# Designing a minibinder for a Planctomycetota 5' nucleotidase

The target is the 5' nucleotidase, deoxy (pyrimidine), cytosolic type C protein (NT5C) from Planctomycetota, possibly a single domain of it.

Target sequence: MNPLAPLDAESQRFGLLVDMDGVLVDFVTAALRLHDRMDVGENWPAGTWDFPTVLGISDREFWHPIHEAGAEFWASLTSYPWCDELLSLIADSGDWSILTSPSHDPYCSAGKISWLQQRFGRGFRNFLVGPPKWLCARPDQLLIDDNDSNVRNFRARGGQAILFPQPWNENHALTIDRISYVREQLEQARAIG

Starting minibinder: MDDDDIDLDDPEWLAEHFTSDELSQFRYYYGIYDDDDDDDDDEDRRRRRAGMESYMRAFLRFR

Computed backbone of the complex, before any changes:
């Protein structure tokens, strides 16, 4: 039996939409390694998202080797050390799904889904793929994303959002306290409910 | 205000309306690069450019 369980004020449940790259999986380290530029990771320009510019190369030079590696590049990404802890915190806070925006390359999407199946099992279907993420914005939906614009746009469309601390976004000063920050933000979102 | 005047071929216009970080995200999503080959003119690329313009237009409405 699948009961229809409407939300009410006392239930205070919200859905969490969780980004992959930069939140659960370490795309940046994999990209730097592929470009033989691991040196850049130690001195990332604070708050700078434009990865090709950070490496001093063109868009084509940055993305072509990644596309040539195909779906396996994405499927083999290493999870961050905090991945399991973050997912546990998220699951304690509400029902969650992946919300990820792949490149135009269809093998990017295939690799991301393969990664999810390896991590969560072949039956895992709790994911949404593709821009624009703001189409999911609702008062009872909370986005966790490392991109400043995704967070801003989601909030502007009526959703809640947490900017996950990373060197390349506005929360770059919080990278030592990532999980504590997310916990506090999730607690605050529940309290206003 | 006229948000229909997206000009993907005008670098000064793009820099006036978007940050470098924002443009990098659009290029990733749609695979439209500043250093694309001039001989890569096909229907798929034209559709991706149209999609990028639509995404950028929606983006500007909420800044």
């Amino acid at each position: 039996m699948n009961p229809l369980a409407p939300l009410d004020a006392e239930s205070q449940r919200f859905g969490l939409l969780v980004d992959m790259d930069g939140v659960l999986v370490d795309f940046v380290t994999a990209a730097l390694r592929l470009h033989d530029r691991m040196d850049v990771g130690e001195n990332w320009p604070a708050g700078t998202w434009d990865f090709p510019t950070v490496l001093g190369i063109s868009d084509r030079e940055f993305w072509h080797p990644i596309h040539e590696a195909g779906a396996e590049f994405w499927a083999s990404l290493t999870s961050y050390p905090w991945c399991d802890e973050l997912l546990s915190l998220i699951a304690d806070s509400g029902d969650w799904s992946i919300l990820t925006s792949p490149s135009h390359d269809p093998y990017c999407s295939a690799g991301k889904i393969s990664w999810l199946q390896q991590r969560f099992g072949r039956g895992f279907r709790n994911f949404l793929v593709g821009p624009p993420k703001w189409l999911c914005a609702r008062p009872d939906q909370l986005l966790i994303d490392d991109n400043d614009s995704n967070v801003r746009n989601f909030r502007a469309r009526g959703g809640q959002a947490i900017l996950f601390p990373q060197p390349w976004n506005e929360n770059h000063a919080l990278t030592i306290d990532r999980i504590s920050y997310v916990r506090e933000q999730l607690e605050q979102a529940r309290a206003i409910g | 205000m006229d948000d229909d005047d997206i000009d993907l071929d005008d670098p000064e216009w793009l820099a006036e309306h978007f940050t470098s970080d924002e443009l990098s995200q659009f290029r990733y999503y749609y695979g439209i690069y500043d250093d694309d080959d001039d001989d890569d003119d096909d229907e798929d690329r034209r559709r991706r450019r149209a999609g990028m313009e639509s995404y950028m237009r929606a983006f500007l409405r909420f800044r």

Every structure and effect described here is computed, and none rests on a binding measurement.

## Helices 2 and 3 and the loop between them

Step 1 makes two replacements in the binder, Y30→Q and A58→F. Y30, in helix 2, grazes target H104, while A58, in helix 3, rests against target W134. The result is a large predicted loss. The variant cannot be placed reliably on the target; a phenyl ring may not fit beside W134, but either replacement could be responsible.

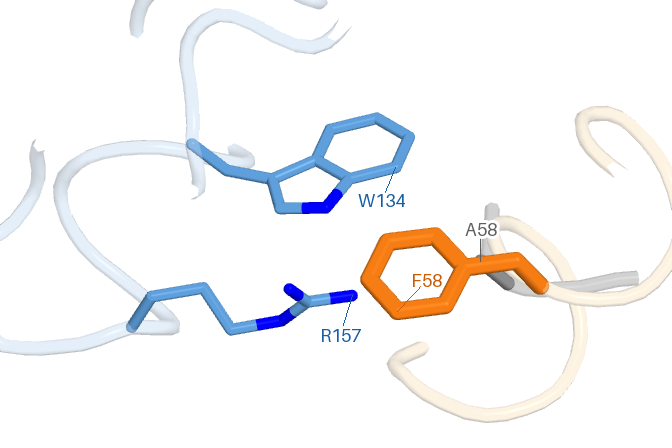
A58→F near target W134 and R157, with the variant laid onto the earlier pose, the old side chain gray, the new one orange and target residues blue. In every panel, a dashed line is a polar contact in that particular model; the text counts only contacts that most of the models share.

Step 2 tries Y28→W in helix 2. The tyrosine lies against target W63, P102 and S103 and hydrogen-bonds to the backbone of S101 and S103. Predicted binding is sharply reduced. Again no trustworthy pose emerges, perhaps because the indole is too large for this pocket and cannot reproduce the hydroxyl's bonds.

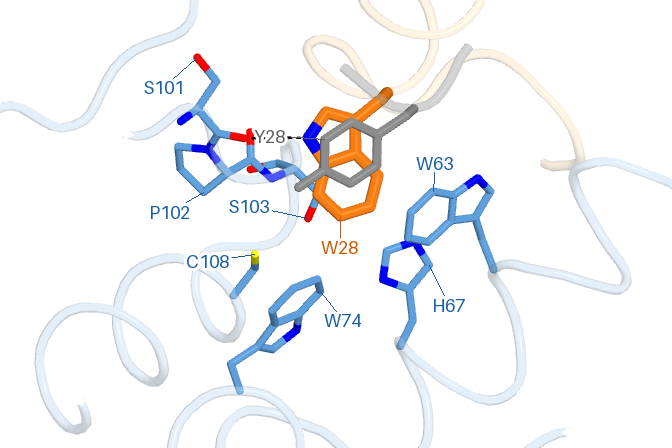
Y28→W among target W63, W74, S101, P102 and S103.

Step 3 makes D34→P in the loop, where the aspartate sits close to the like charge of target D59. This is expected to help, and the variant becomes the baseline. Proline packs against D59, although binder S24 and D35 give up some contacts. Removing the repulsion probably explains the gain, and proline may also stiffen the loop.

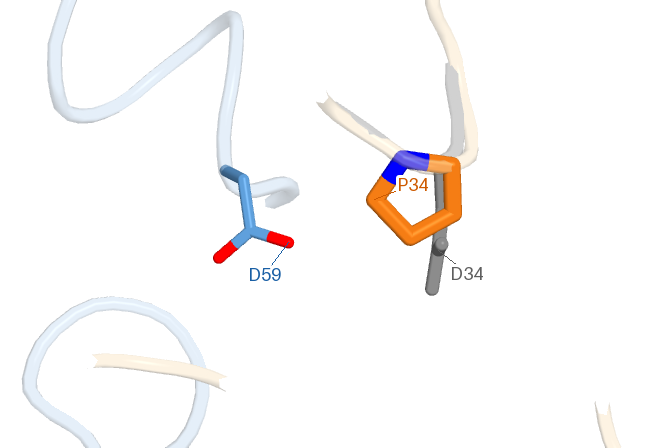
D34→P beside target D59.

Step 4 tests F59→E in helix 3, where the ring touches target S149. Predicted binding is essentially unchanged, so the baseline stays. Glutamate hydrogen-bonds to target N153, while binder Y55 loses contact with target W134. Polar bonding may roughly offset the lost packing.

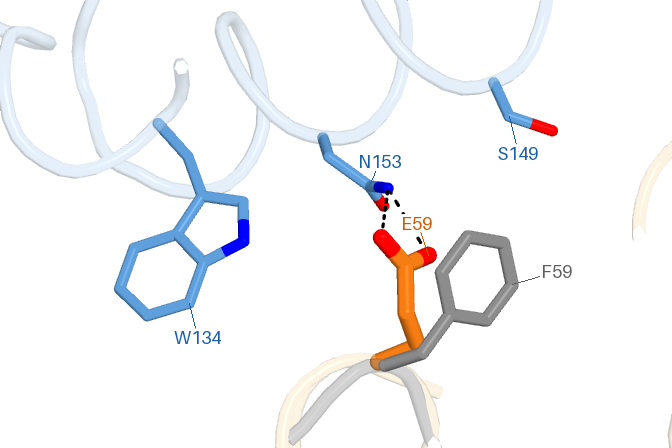
F59→E with target W134, S149 and N153.

Step 5 introduces G31→L at a loop glycine that only brushes target H104. The variant is far inferior by the score and is dropped. It has no dependable pose. The turn out of helix 2 may need glycine's backbone freedom, or may lack room for a side chain.

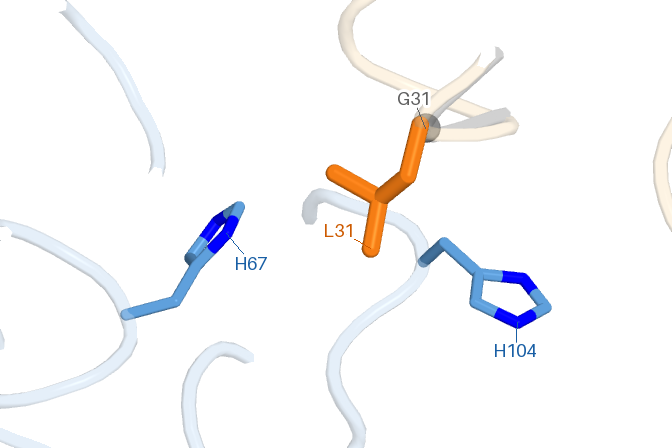
G31→L near target H67 and H104.

## Helix 2 against the target's loops

Step 6 combines D21→M and Y28→F. Binder D21 touches target W49 and hydrogen-bonds to the backbone of W49 and D50, while binder Y28 occupies the pocket by target W63. The pair is expected to hurt and is not kept. Methionine packs against target W49, N147 and D148, and phenylalanine keeps the ring contacts and adds target W74. Both lose their hydrogen bonds to the target backbone, a plausible cost that cannot be divided between them.

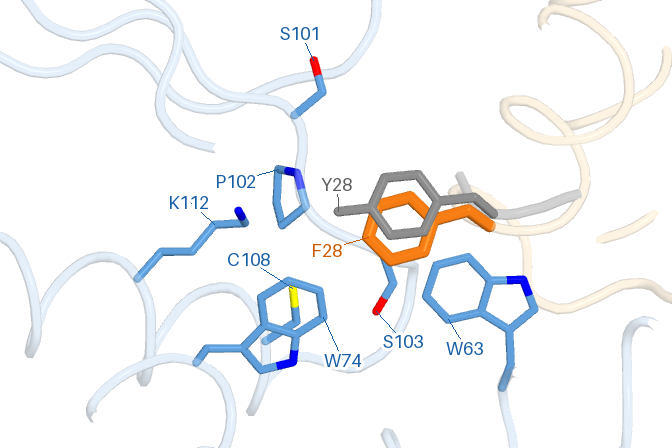
Y28→F with target W63, W74, S101, P102 and S103.

Step 7 makes D21→N alone, at the same aspartate bonded to target W49 and D50. This variant is expected to be a stronger binder and takes over as the baseline. Asparagine keeps both backbone bonds, adds one to target G47, and packs against T48 as well as W49. Its amide can both donate and accept hydrogen bonds, and it removes a negative charge near target D50; both probably help.

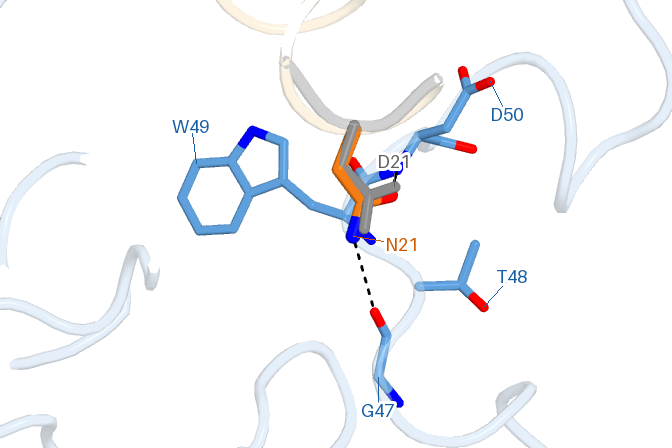
D21→N along target G47, T48, W49 and D50.

## The face of helix 3

Step 8 makes Y55→V, replacing a ring that lies on target P131, P132 and W134. A large predicted loss follows, and the tyrosine stays. Valine makes no lasting contact with the target. Prolines and tryptophan make good partners for an aromatic ring, and a short branched side chain apparently cannot reach them.

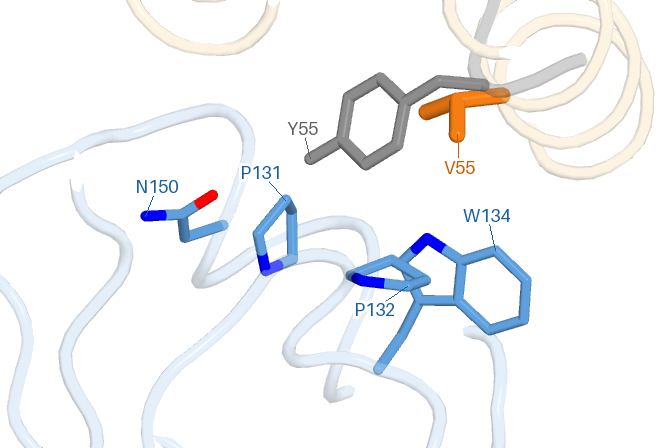
Y55→V facing target P131, P132 and W134.

Step 9 tries F62→A, removing a ring that touches target A156 and R157. The score barely moves, and the baseline is retained. Alanine is modelled against target W134, N153 and R157, which suggests that the helix end can settle without the ring.

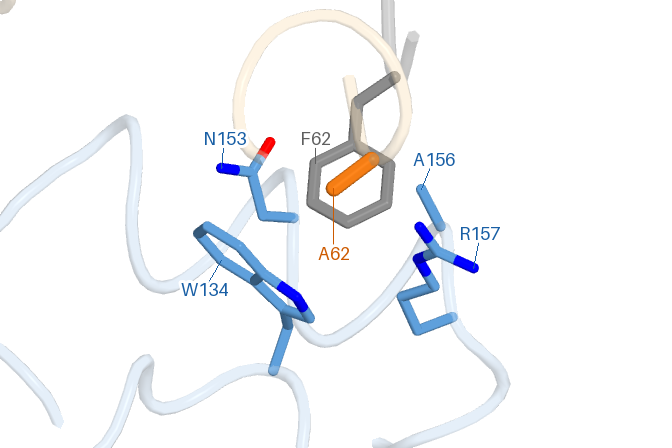
F62→A with target W134, N153, A156 and R157.

## Around target D50, H104 and W134

Step 10 tests S20→Q in helix 2, where serine rests against target D50. It brings neither a predicted gain nor a loss and is not adopted. Glutamine hardly reaches D50, but binder S24 regains a hydrogen bond to it, possibly compensating.

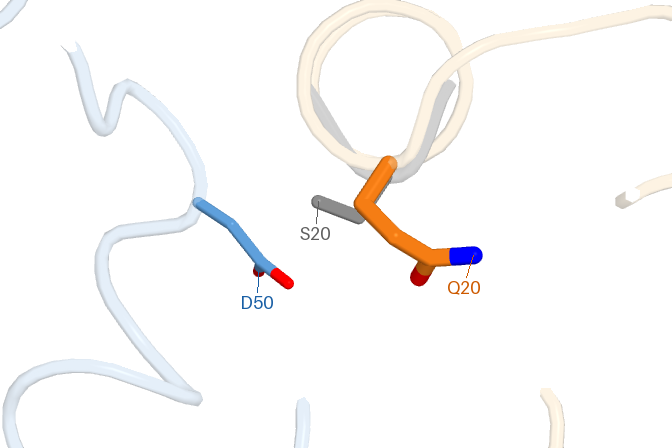
S20→Q beside target D50.

Step 11 pairs Y29→F with R48→K. Y29, in helix 2, packs against target S101 and P131 and shares a backbone hydrogen bond with H104; R48, in helix 3, leans on that same histidine. The variant is expected to be a weaker binder and is set aside. Phenylalanine preserves the tyrosine's contacts, but lysine no longer holds H104. Suspicion therefore falls on the loss of arginine's flat guanidinium group, though this step does not isolate it.

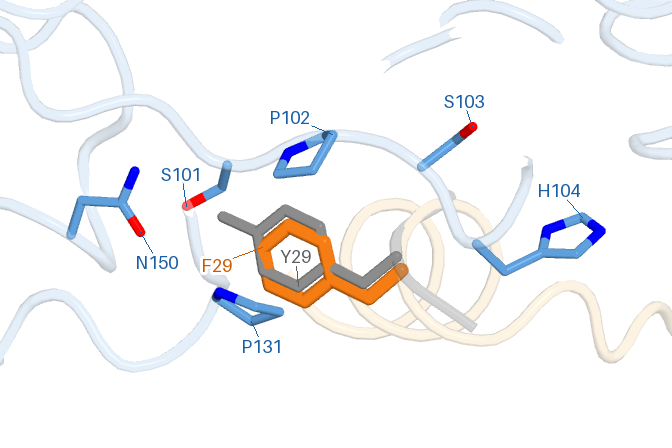
Y29→F near target S101, H104 and P131.

Step 12 makes S24→R in helix 2, at a serine that touches target D50. Predicted binding is greatly reduced, so serine remains. Arginine does form a salt bridge with D50, but binder N21 loses its hold on target G47 and T48. The long side chain may disturb the fit along this loop, although new hydrogen bonds elsewhere leave the size of the loss poorly explained.

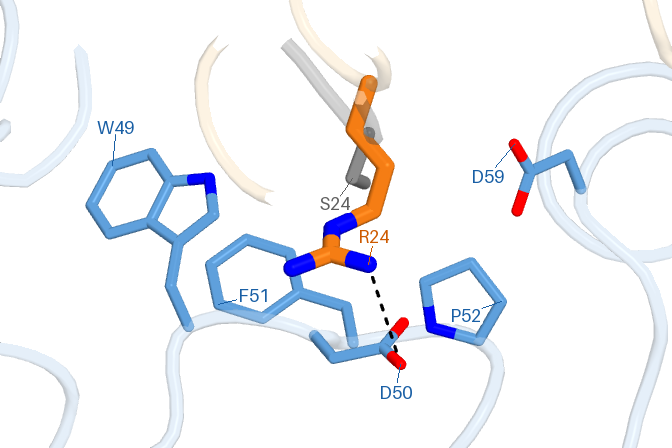
S24→R with target W49, D50, F51 and D59.

Step 13 combines Y30→T and R48→H. Binder Y30 lightly touches target H104 and P131, and binder R48 packs against H104. Together the replacements are expected to hurt badly, and neither is kept. Threonine still skims H104, histidine makes no stable contact, and binder N21 loses part of its grip. As with lysine, losing the arginine contact may matter, but Y30 could also support the binder's own fold.

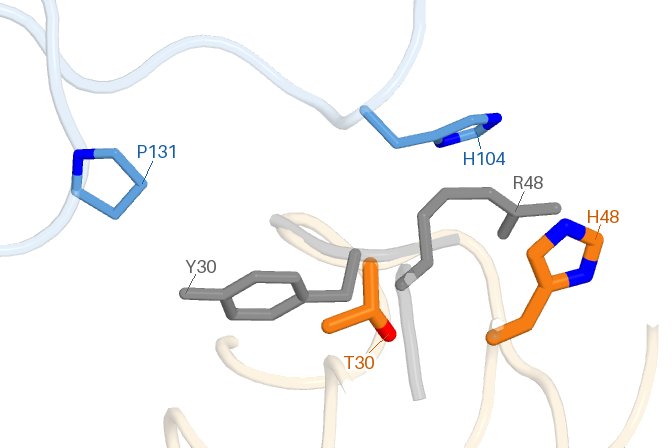
Y30→T and R48→H near target H104 and P131.

Step 14 makes A58→I and F59→P in helix 3. The alanine touches target W134, and the phenylalanine touches target S149 and N153. This variant is much inferior by the score and is discarded. Isoleucine still meets W134, while proline scarcely touches N153. Proline may distort the helix, or a bulkier residue at 58 may crowd the interface.

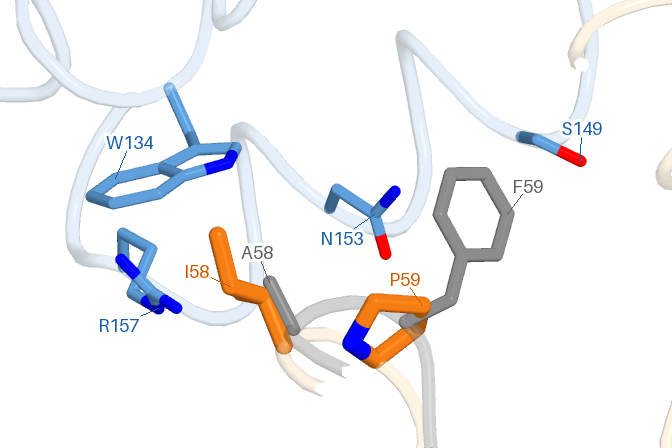
A58→I and F59→P with target W134, S149, N153 and R157.

Step 15 makes Y29→F by itself, at the ring lying on target S101 and P131. Predicted binding is about the same, and the baseline stands. The contacts are preserved, so the hydroxyl seems dispensable. This points to R48→K as the likely cause of the loss in step 11.

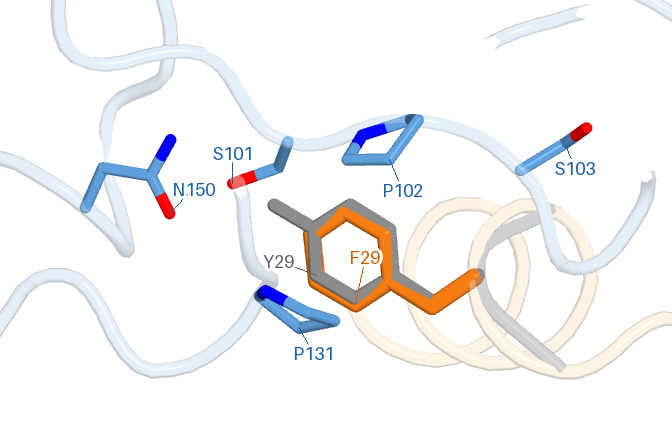
Y29→F with target S101, P102, S103 and P131.

Step 16 joins Y29→L to F59→M, replacing the binder rings that touch target S101 and P131, and target S149 and N153, respectively. Predicted binding is improved, and both enter the baseline. Leucine keeps the packing and the backbone bond to target H104, while methionine trades S149 for W134 and retains N153. Flexible nonpolar side chains may fit these surfaces better than rings, but neither replacement can be credited alone.

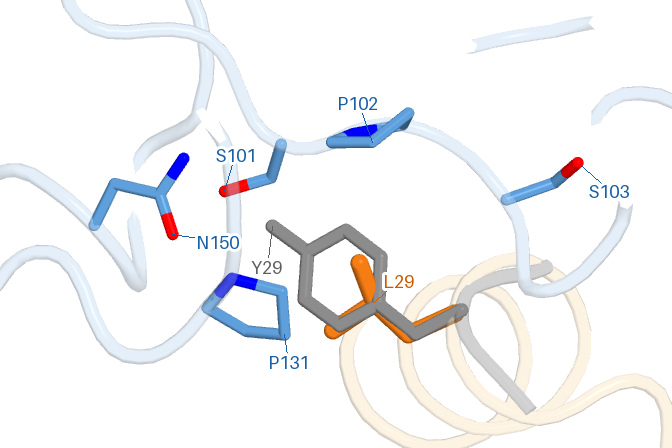
Y29→L with target S101, P102, S103 and P131.

## Helix 1

Step 17 tests E16→A at a binder residue with no persistent target contact. Predicted binding is effectively unchanged, and glutamate stays. Alanine makes no lasting contact either, as suits a position outside the interface.

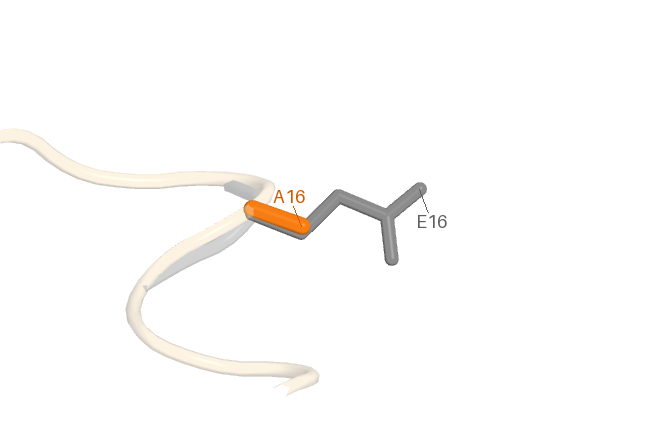
E16→A, with no target residue close enough to draw.

## What the target wants

The best design carries D21→N, Y29→L, D34→P and F59→M. It has a confidently modelled interface and is expected to be a much stronger binder than the starting design.

Its sequence: MDDDDIDLDDPEWLAEHFTSNELSQFRYLYGIYPDDDDDDDDEDRRRRRAGMESYMRAMLRFR

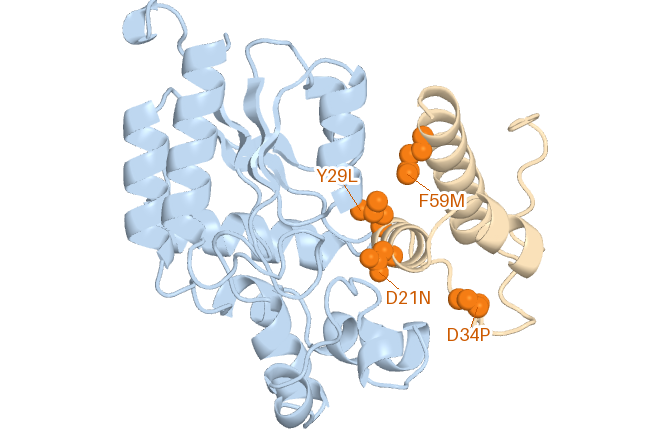
The whole final complex, with the target pale blue, the binder pale orange and side chains that differ from the start as orange spheres.

The predictions favor two tyrosine anchors on the binder: Y28 in the pocket formed by target W63 and S101 to S103, and Y55 on target P131, P132 and W134. They also favor asparagine at binder position 21 for bonding to the target backbone, small serine at 24 beside target D50, and arginine at 48 against target H104. In the binder's loop, glycine is preferred at 31 and uncharged proline at 34, next to target D59.

Binder L29 and M59 are favored as a pair, while positions 16, 20 and 62 tolerate the replacements tried. Y30 and A58 are best left alone, though they were changed only alongside other residues. The predictions argue against added bulk at 24, 28 and 31, a short side chain at 55, a negative charge at 34 and, less certainly, proline within helix 3.